# Fitting a nanobody to a Streptomyces monooxygenase family protein

An arginine follows three consecutive glycines on one strand of the target, a long, charged side chain beside a stretch with no side chains at all. The target is an antibiotic biosynthesis monooxygenase family protein from Streptomyces, and the binder is a 115-residue nanobody (VHH). All structures and binding outcomes here come from a prediction model, not from measurement.

Target sequence: MALTRLITAAFDVDGPERQRSFTDAVIAAQPKEGGHPGAISAHFLHSADGGRVLLYTEWTSIEAHQEAAEAGHHDKGHEIFAATPGVRPTGGGRYHLHRSLPLPRP

Starting nanobody: EVQLVESGGGLVQAGESLRLSCAASGSISDYESMGWYRQPPGKQREGVAAIRDDGDLKYAESVKGRFAISKANAKNTVYLQMNSLRPEDTAVYYCKVVTIFFGYWGQGTQVTVSS

The predicted pose of the binder on its target:
């Protein structure tokens, strides 16, 4: 599997219930059919302290992610934020994998 | 939450120019792409121009050479300069921005080009 590009988005949230309701709303807004052919996976993470969410997606290229966004695959943001007050975007990024290093076991 | 305000639409004669503006809340340097779409009377919304955060520009074939998209990061604003306007450019023009994860639309501004 080629994890050539990762797109991340991070959020501060008002507690564990908001972690759940926000990520559930984002999941519900994902395309059920007809996703972009360059979309590989999506991951929805809750921080252990209950105060943050990390979303990240894997794509075959940055261009594929941009194409999906331009086609409206991500256009539900207003509805999601309106339904989940207490969520604040804190940043995002684009990454490519430099190296994976399996660590020795004892 | 992103909020967008379009301005600069109006009624003009064929051959004239207009400049559309779209002011965004938040810093536009955080956006993946910003662009303009239009909906002509009785037709579906279509892409017009986009500028991506890497500086890449896209234009619909029907507007190449006549329209220019640009942005001013200090003003949180994206512009569409529309030159040599034609009656077929008549439409409601919408600003769209895409953050790293979500897309957002403006309410639209009417452009009418009379012969």
């Amino acid at each position: 599997m080629a994890l050539t590009r990762l797109i991340t988005a991070a959020f501060d949230v008002d507690g564990p219930e908001r972690q759940r309701s926000f990520t559930d709303a984002v999941i519900a807004a994902q395309p059920k059919e007809g996703g972009h052919p360059g979309a590989i996976s999506a991951h929805f993470l809750h921080s252990a302290d209950g105060g943050r969410v990390l979303l990240y997606t894997e794509w075959t290229s940055i261009e594929a992610h941009q194409e999906a966004a331009e086609a409206g695959h991500h256009d539900k943001g207003h509805e999601i934020f309106a339904a989940t007050p207490g969520v604040r975007p804190t940043g995002g990024g684009r990454y490519h994998l430099h190296r994976s290093l399996p660590l020795p076991r004892p | 939450e992103v909020q967008l305000v379009e301005s600069g639409g109006g009624l003009v004669q064929a051959g004239e120019s207009l400049r559309l503006s779209c002011a965004a809340s938040g810093s536009i340097s955080d956006y993946e792409s910003m662009g303009w779409y239009r909906q002509p009377p009785g037709k579906q919304r279509e892409g017009v121009a986009a500028i991506r955060d890497d500086g890449d520009l896209k234009y619909a074939e029907s507007v190449k050479g006549r329209f220019a998209i640009s942005k001013a990061n200090a003003k949180n604003t994206v512009y569409l300069q529309m030159n040599s306007l034609r009656p077929e450019d008549t439409a409601v023009y919408y600003c769209k921005v895409v953050t790293i994860f979500f897309g957002y639309w403006g309410q639209g501004t009417q452009v009418t080009v009379s012969s």

Residues are numbered sequentially along each chain, not by an antibody scheme. Each mutant is built on the best design so far and compared with it.

## E32I

Judged against the starting design, E32I in CDR1 confers improved predicted binding. The starting nanobody cannot be placed on the target with confidence, so there are no old contacts to compare. Now I32 rests against the target's Q66 and R94, and its backbone hydrogen-bonds to Q66. Isoleucine plausibly suits the nonpolar stems of these long side chains. The substitution is kept.

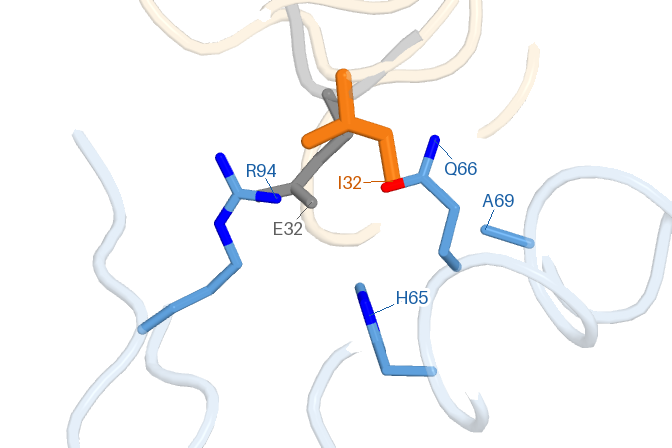
E32I near target H65, Q66, A69 and R94, with the old side chain gray, the new one orange and the target's residues blue. In every panel, a dashed line is a polar contact in that particular model; a bond that most other predictions lack is treated as absent in the text.

## G103S and Y104R

With G103S and Y104R in CDR3, the binder is predicted to hold the target about as firmly. S103 retains glycine's backbone bond to target H74 and adds a hydrogen bond to D75. R104 bonds to target H78, which tyrosine only grazed. These gains may be offset elsewhere, since the binder's I32 loses its bond to Q66 and W105 its bond to D75. Neither substitution is kept.

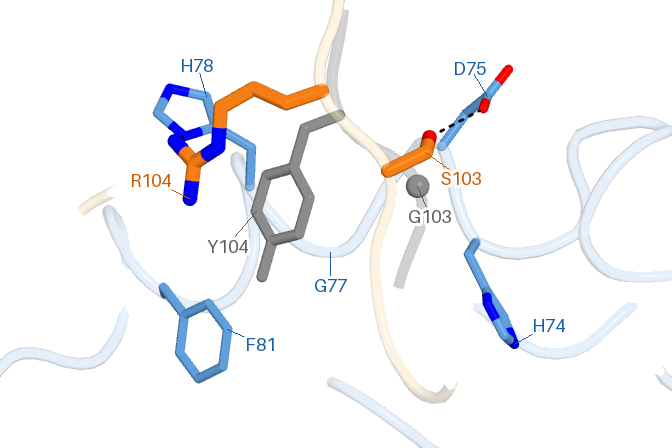
G103S and Y104R with target H74, D75, G77, H78 and F81.

## I32L

Predicted affinity after I32L stands about level with that of the best design so far. Leucine keeps the backbone bond to target Q66 and the contact with R94, but no longer lies against Q66. The binder's S33 loses its hydrogen bond to target E70, while its F102 reaches target V26, perhaps in compensation. I32 stays.

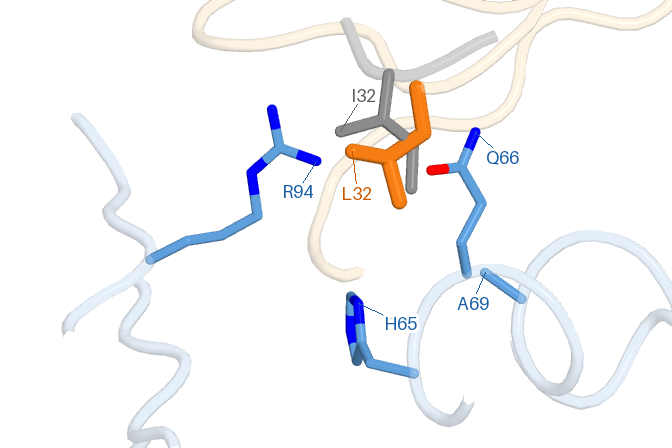
I32L with target H65, Q66, A69 and R94.

## I100L

In a word, the prediction for I100L in CDR3 is "better". Like isoleucine, leucine covers target I7, G92 and G93 and bonds through its backbone to H65. It also reaches R94, and the binder's F101 gains contact with target Y56. Glycines leave a strand's backbone exposed, and leucine, branching farther out, may fit that flat surface better. L100 is carried forward.

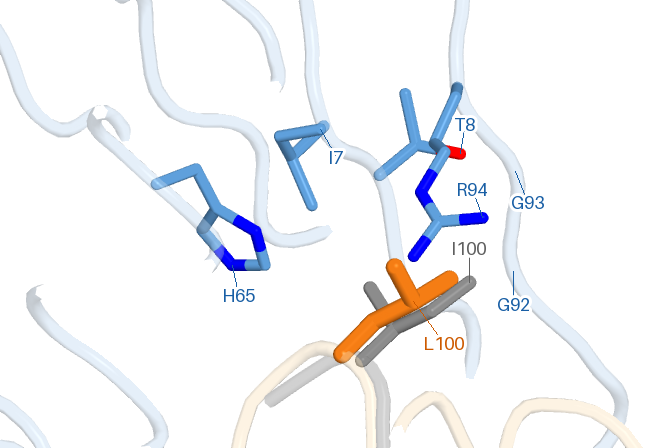
I100L with target I7, H65, G92, G93 and R94.

## D53E and G103N

Together, D53E in CDR2 and G103N reduce predicted affinity. D53 forms a salt bridge with target R94, whereas the longer glutamate finds no stable partner despite its identical charge. N103 adds hydrogen bonds to target D75 and the A69 backbone, but the binder's I32 loses its Q66 bond and R94 contact. The broken bridge is a plausible cause, though the pair's effects cannot be separated. Both are dropped.

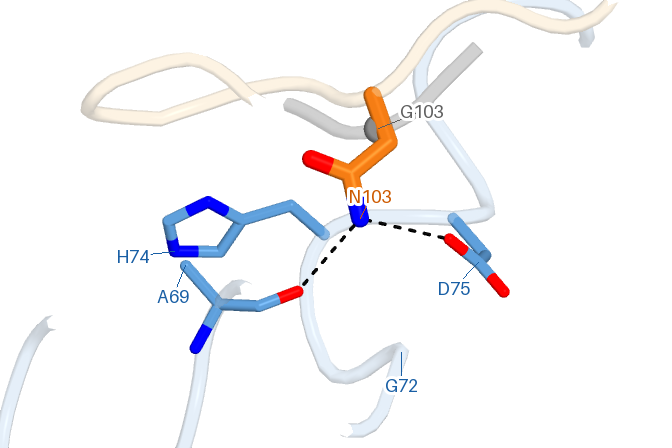
G103N with target A69, G72, H74 and D75.

## I32L

Judged against the best design so far, which now carries L100, I32L confers diminished predicted binding. Leucine touches only target R94 and loses Q66 altogether. The binder's S33 parts from target E70, and its R52 loses a salt bridge to E63. A substitution tolerated in one background can thus be costly in another. I32 remains.

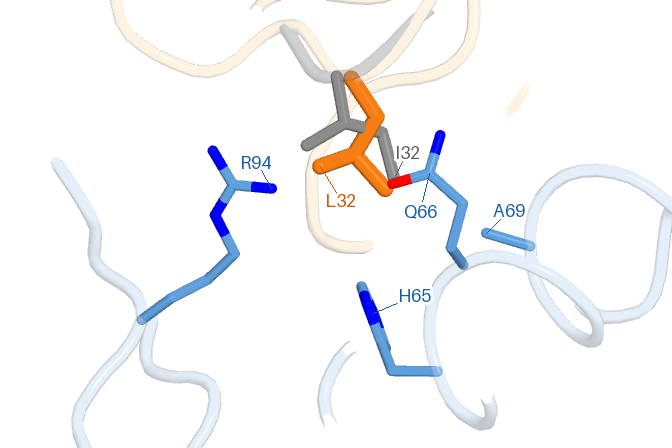
I32L beside target H65, Q66, A69 and R94.

## F102H and G103V

With F102H and G103V, the modelled binder holds the target less firmly. F102 sits in a hydrophobic pocket formed by target F11, F22, V26, G77, I80 and F81, while the smaller, polar histidine contacts only H78. V103 loses glycine's backbone bond to target H74. The pose shifts, and the salt bridge from binder K96 to target D75 breaks. Either substitution could be responsible, and both are discarded.

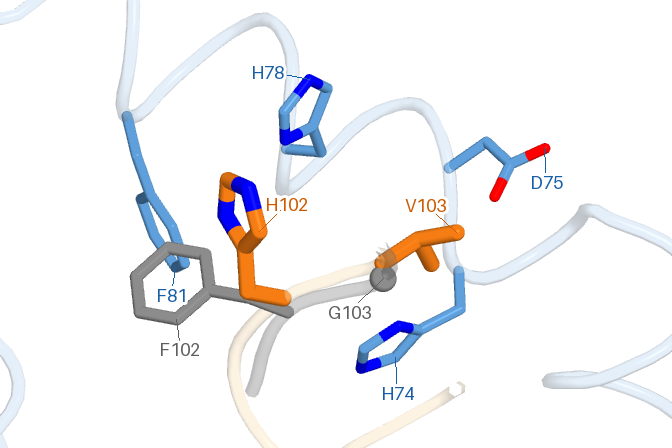
F102H and G103V with target H74, D75, H78 and F81, the old binder laid onto the new pose.

## D56E

Predicted affinity after D56E in CDR2 is essentially unchanged. Neither acid makes lasting contact with the target, so the extra length has nothing evident to act on. D56 stays.

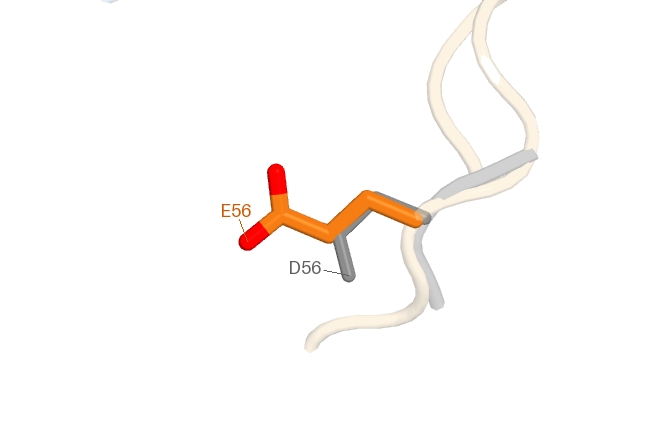
D56E, with no target residue close enough to draw.

## S29T

One word for the predicted effect of S29T in CDR1 would be "neutral". Serine has no consistent contact, and threonine merely brushes target T90 and G91, apparently too lightly to matter. It is not kept.

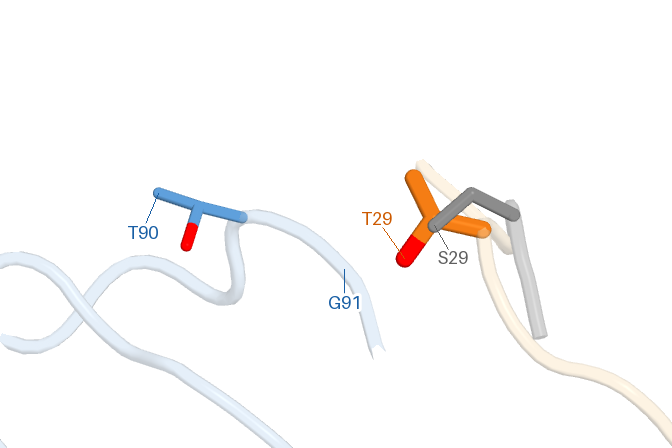
S29T with target T90 and G91.

## S29L and Y104F

The combination of S29L and Y104F enhances predicted affinity. L29, like serine, makes no stable contact in this model. F104 retains tyrosine's contacts with target G77 and H78 and adds F81. The binder's G103 gains a backbone bond to G77, and its S27 meets target P89. Removing the hydroxyl may let the ring settle against the helix, but neither substitution is tested alone. Both are carried forward.

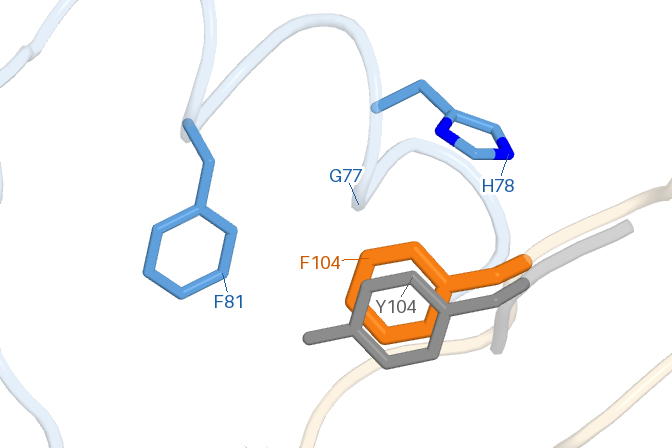
Y104F with target G77, H78 and F81.

## G103H

Judged against the best design so far, G103H confers weaker predicted binding. Glycine bonds backbone to backbone with target H74 and G77. Histidine keeps the G77 bond but trades H74 for G72 and D75, and the binder's K96 and W105 both lose their bonds to D75. The bulky ring probably crowds out these better partners. G103 stays.

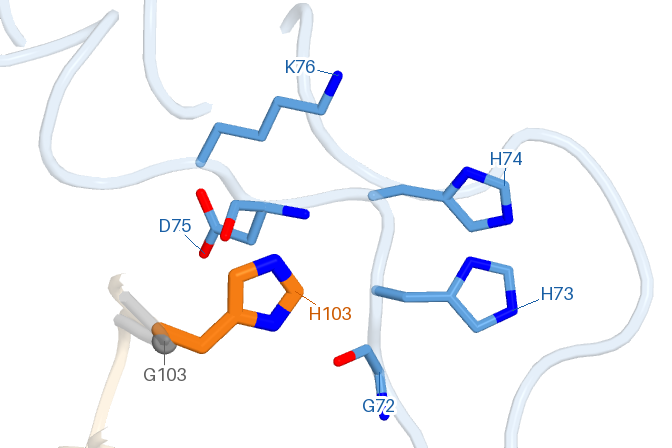
G103H with target G72, H73, H74, D75 and K76.

## V98I

With V98I in CDR3, the binder is expected to hold the target about as firmly. Valine touches target A69, and isoleucine extends to E70 as well. However, the binder's S33 loses its hold on E70, so the extra carbon seems only to exchange one contact for another. V98 is retained.

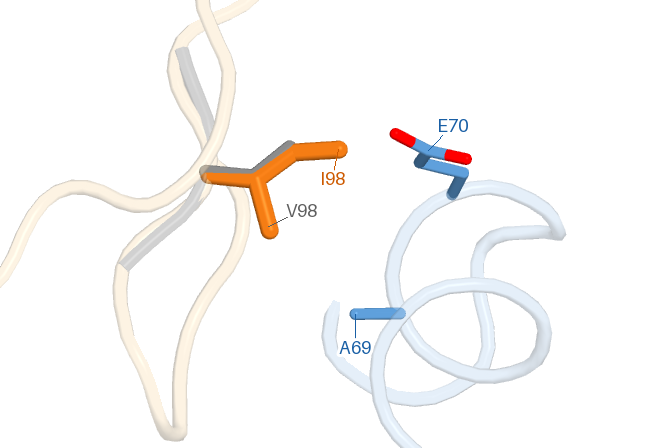
V98I with target A69 and E70.

## Y31I

Predicted affinity after Y31I in CDR1 stands above that of the best design so far. Neither side chain makes persistent contact with the target. The neighboring binder residue D30, however, now lies against target G91 and G92 and hydrogen-bonds to the G92 backbone. The benefit is probably indirect, through the shape of the loop. I31 is carried forward.

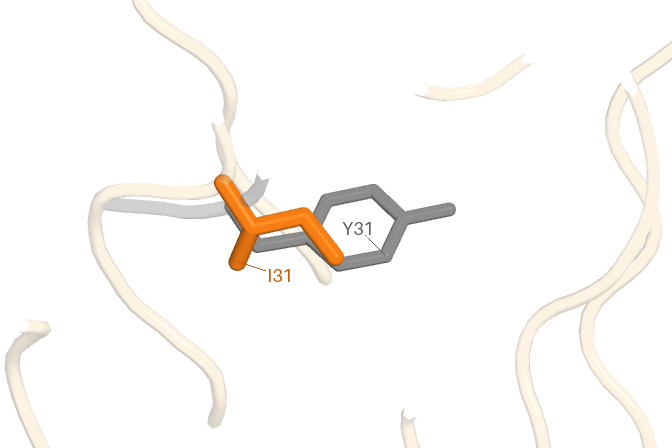
Y31I, with no target residue near enough to draw.

## D56E

Summed up in a word, D56E in this newer background is predicted to be "neutral". Both aspartate and glutamate again stay clear of the target, and D56 remains.

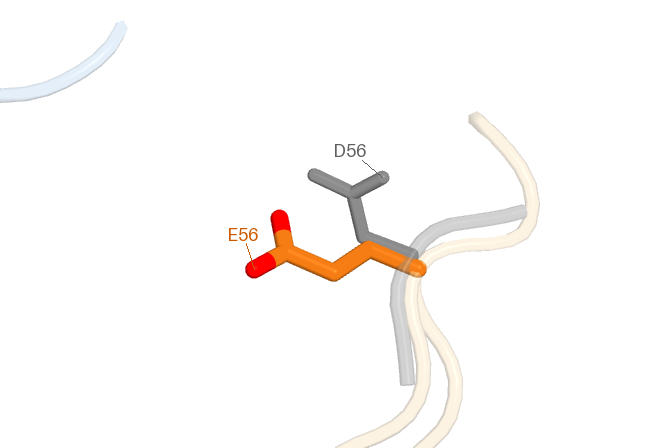
D56E, with no target residue within drawing range.

## I32Q

The I32Q substitution reduces predicted affinity. Glutamine hydrogen-bonds to target R94 and touches Q66, but gives up isoleucine's backbone bond to Q66. The binder's S33 also separates from target E70. Taken with glutamate and leucine, this suggests that isoleucine's branch close to the backbone helps position this stretch of CDR1. I32 stays.

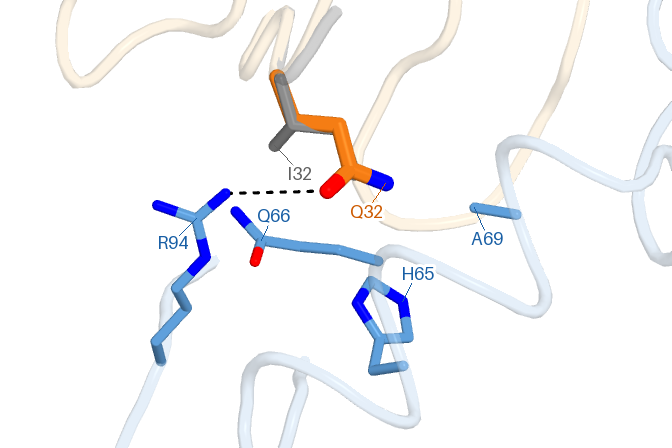
I32Q with target H65, Q66, A69 and R94.

## R52F

Judged against the best design so far, R52F in CDR2 confers diminished predicted binding. Arginine forms salt bridges with target E63 and E70 and leans on Q66. Phenylalanine touches Q66 and E70 but cannot pair with their polar ends, and the binder's I32 and Y37 lose hydrogen bonds to the same helix. This acidic face appears to need a positive charge, and R52 is retained.

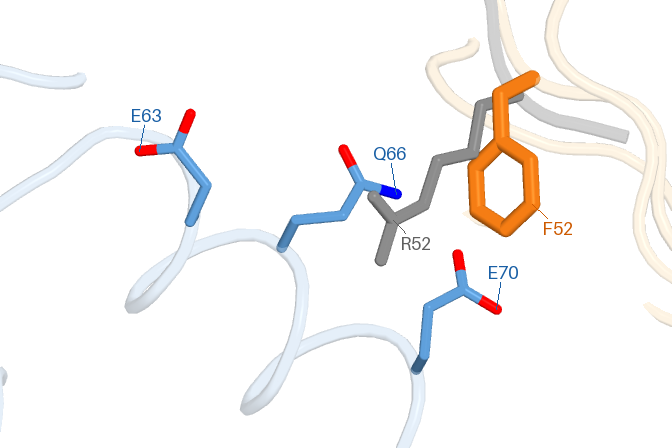
R52F with target E63, Q66 and E70.

## F102I

With F102I, the binder is predicted to hold the target less firmly. Isoleucine still touches target G77 and F81 but falls short of F11, F22, V26 and I80. The binder's G103 also loses its backbone bond to G77. Hydrophobicity alone seems insufficient here, as the pocket likely needs the reach of a phenyl ring. F102 stays.

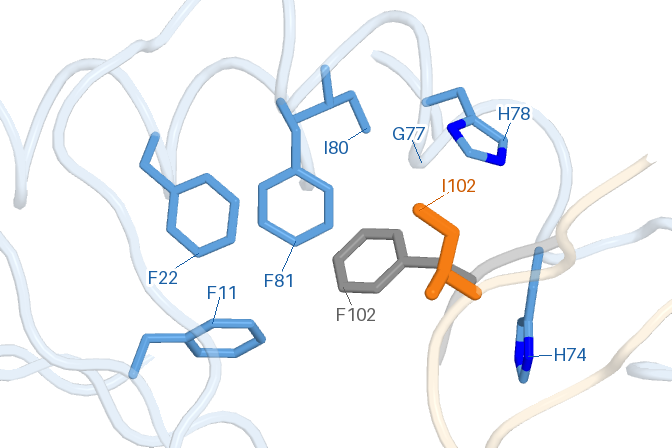
F102I with target F11, F22, G77, I80 and F81.

## V98Y

Predicted affinity after V98Y falls below that of the best design so far. Tyrosine keeps valine's contact with target A69, spreads onto E70 and bonds to its backbone. Meanwhile the binder's S33 and K96 both lose hydrogen bonds to E70. Isoleucine disturbed S33 without a net penalty, so the larger ring probably displaces too much. V98 stays.

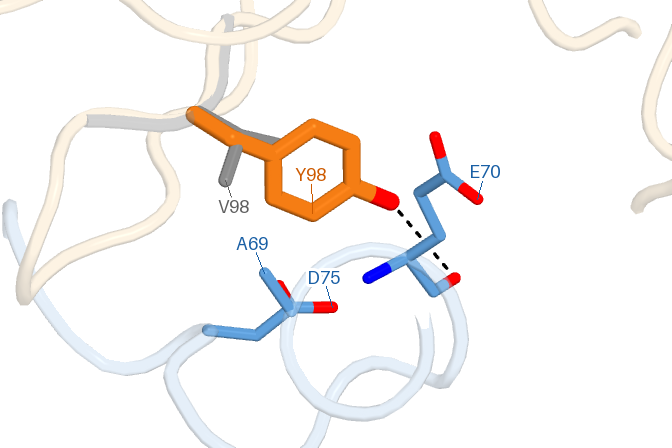
V98Y with target A69, E70 and D75.

## L100V and F104Y

In a word, the prediction for L100V with F104Y is "worse". Valine keeps the backbone bond to target H65 and touches R94, but loses leucine's contacts with I7, G92 and G93. The binder's F101 also leaves target I7 and T8. Y104 touches the same residues as F104, which points toward the shorter valine as the cause without isolating it. Neither is kept.

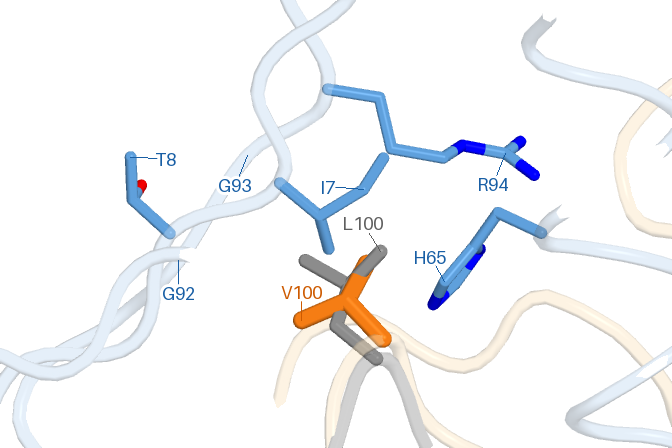
L100V with target I7, T8, H65, G92, G93 and R94.

## The resulting design

The best design overall carries S29L, Y31I, E32I, I100L and Y104F. Its predicted binding is far better than that of the starting nanobody, and its interface is modelled with confidence. In this model, its L29 does rest against target P89 and T90.

Final nanobody: EVQLVESGGGLVQAGESLRLSCAASGSILDIISMGWYRQPPGKQREGVAAIRDDGDLKYAESVKGRFAISKANAKNTVYLQMNSLRPEDTAVYYCKVVTLFFGFWGQGTQVTVSS

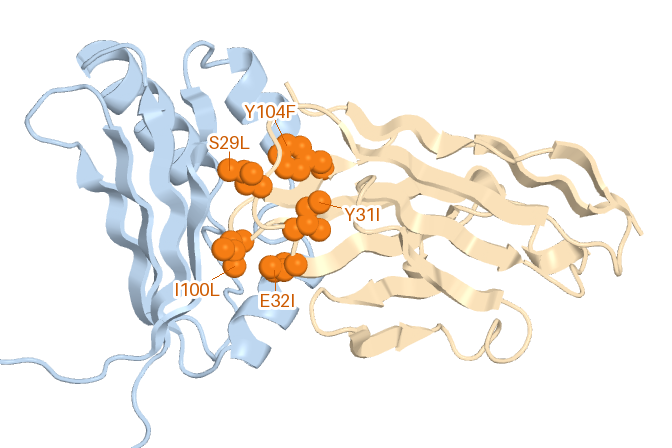
The whole final complex, with the target pale blue, the binder pale orange and the side chains that differ from the start as orange spheres.

## What this target wants from a binder

The predictions favor a hydrophobic CDR3 tip. The binder's L100 covers target I7 and the glycine-rich strand, F101 lies across the strands at I7 to A9 and L55 to T57, and F102 fills the pocket lined by F11, F22 and F81. Glycine suits binder position 103, where the backbone does the bonding, and phenylalanine at 104 fits against target G77, H78 and F81.

Around this core, the models favor matched charges: binder R52 with target E63 and E70, D53 with R94, and K96 with D75. In CDR1 they prefer isoleucine at 32 for its contacts, and at 31 apparently for loop shape.

They disfavor a smaller side chain at binder position 102, bulky rings at 98 or 103, glutamine at 32 and loss of the positive charge at 52. Shortening L100 and lengthening D53 are also suspect, although each is tested only in a pair. A new contact is worth little in these predictions if it displaces the bonds its neighbors already make to target Q66, E70 or D75.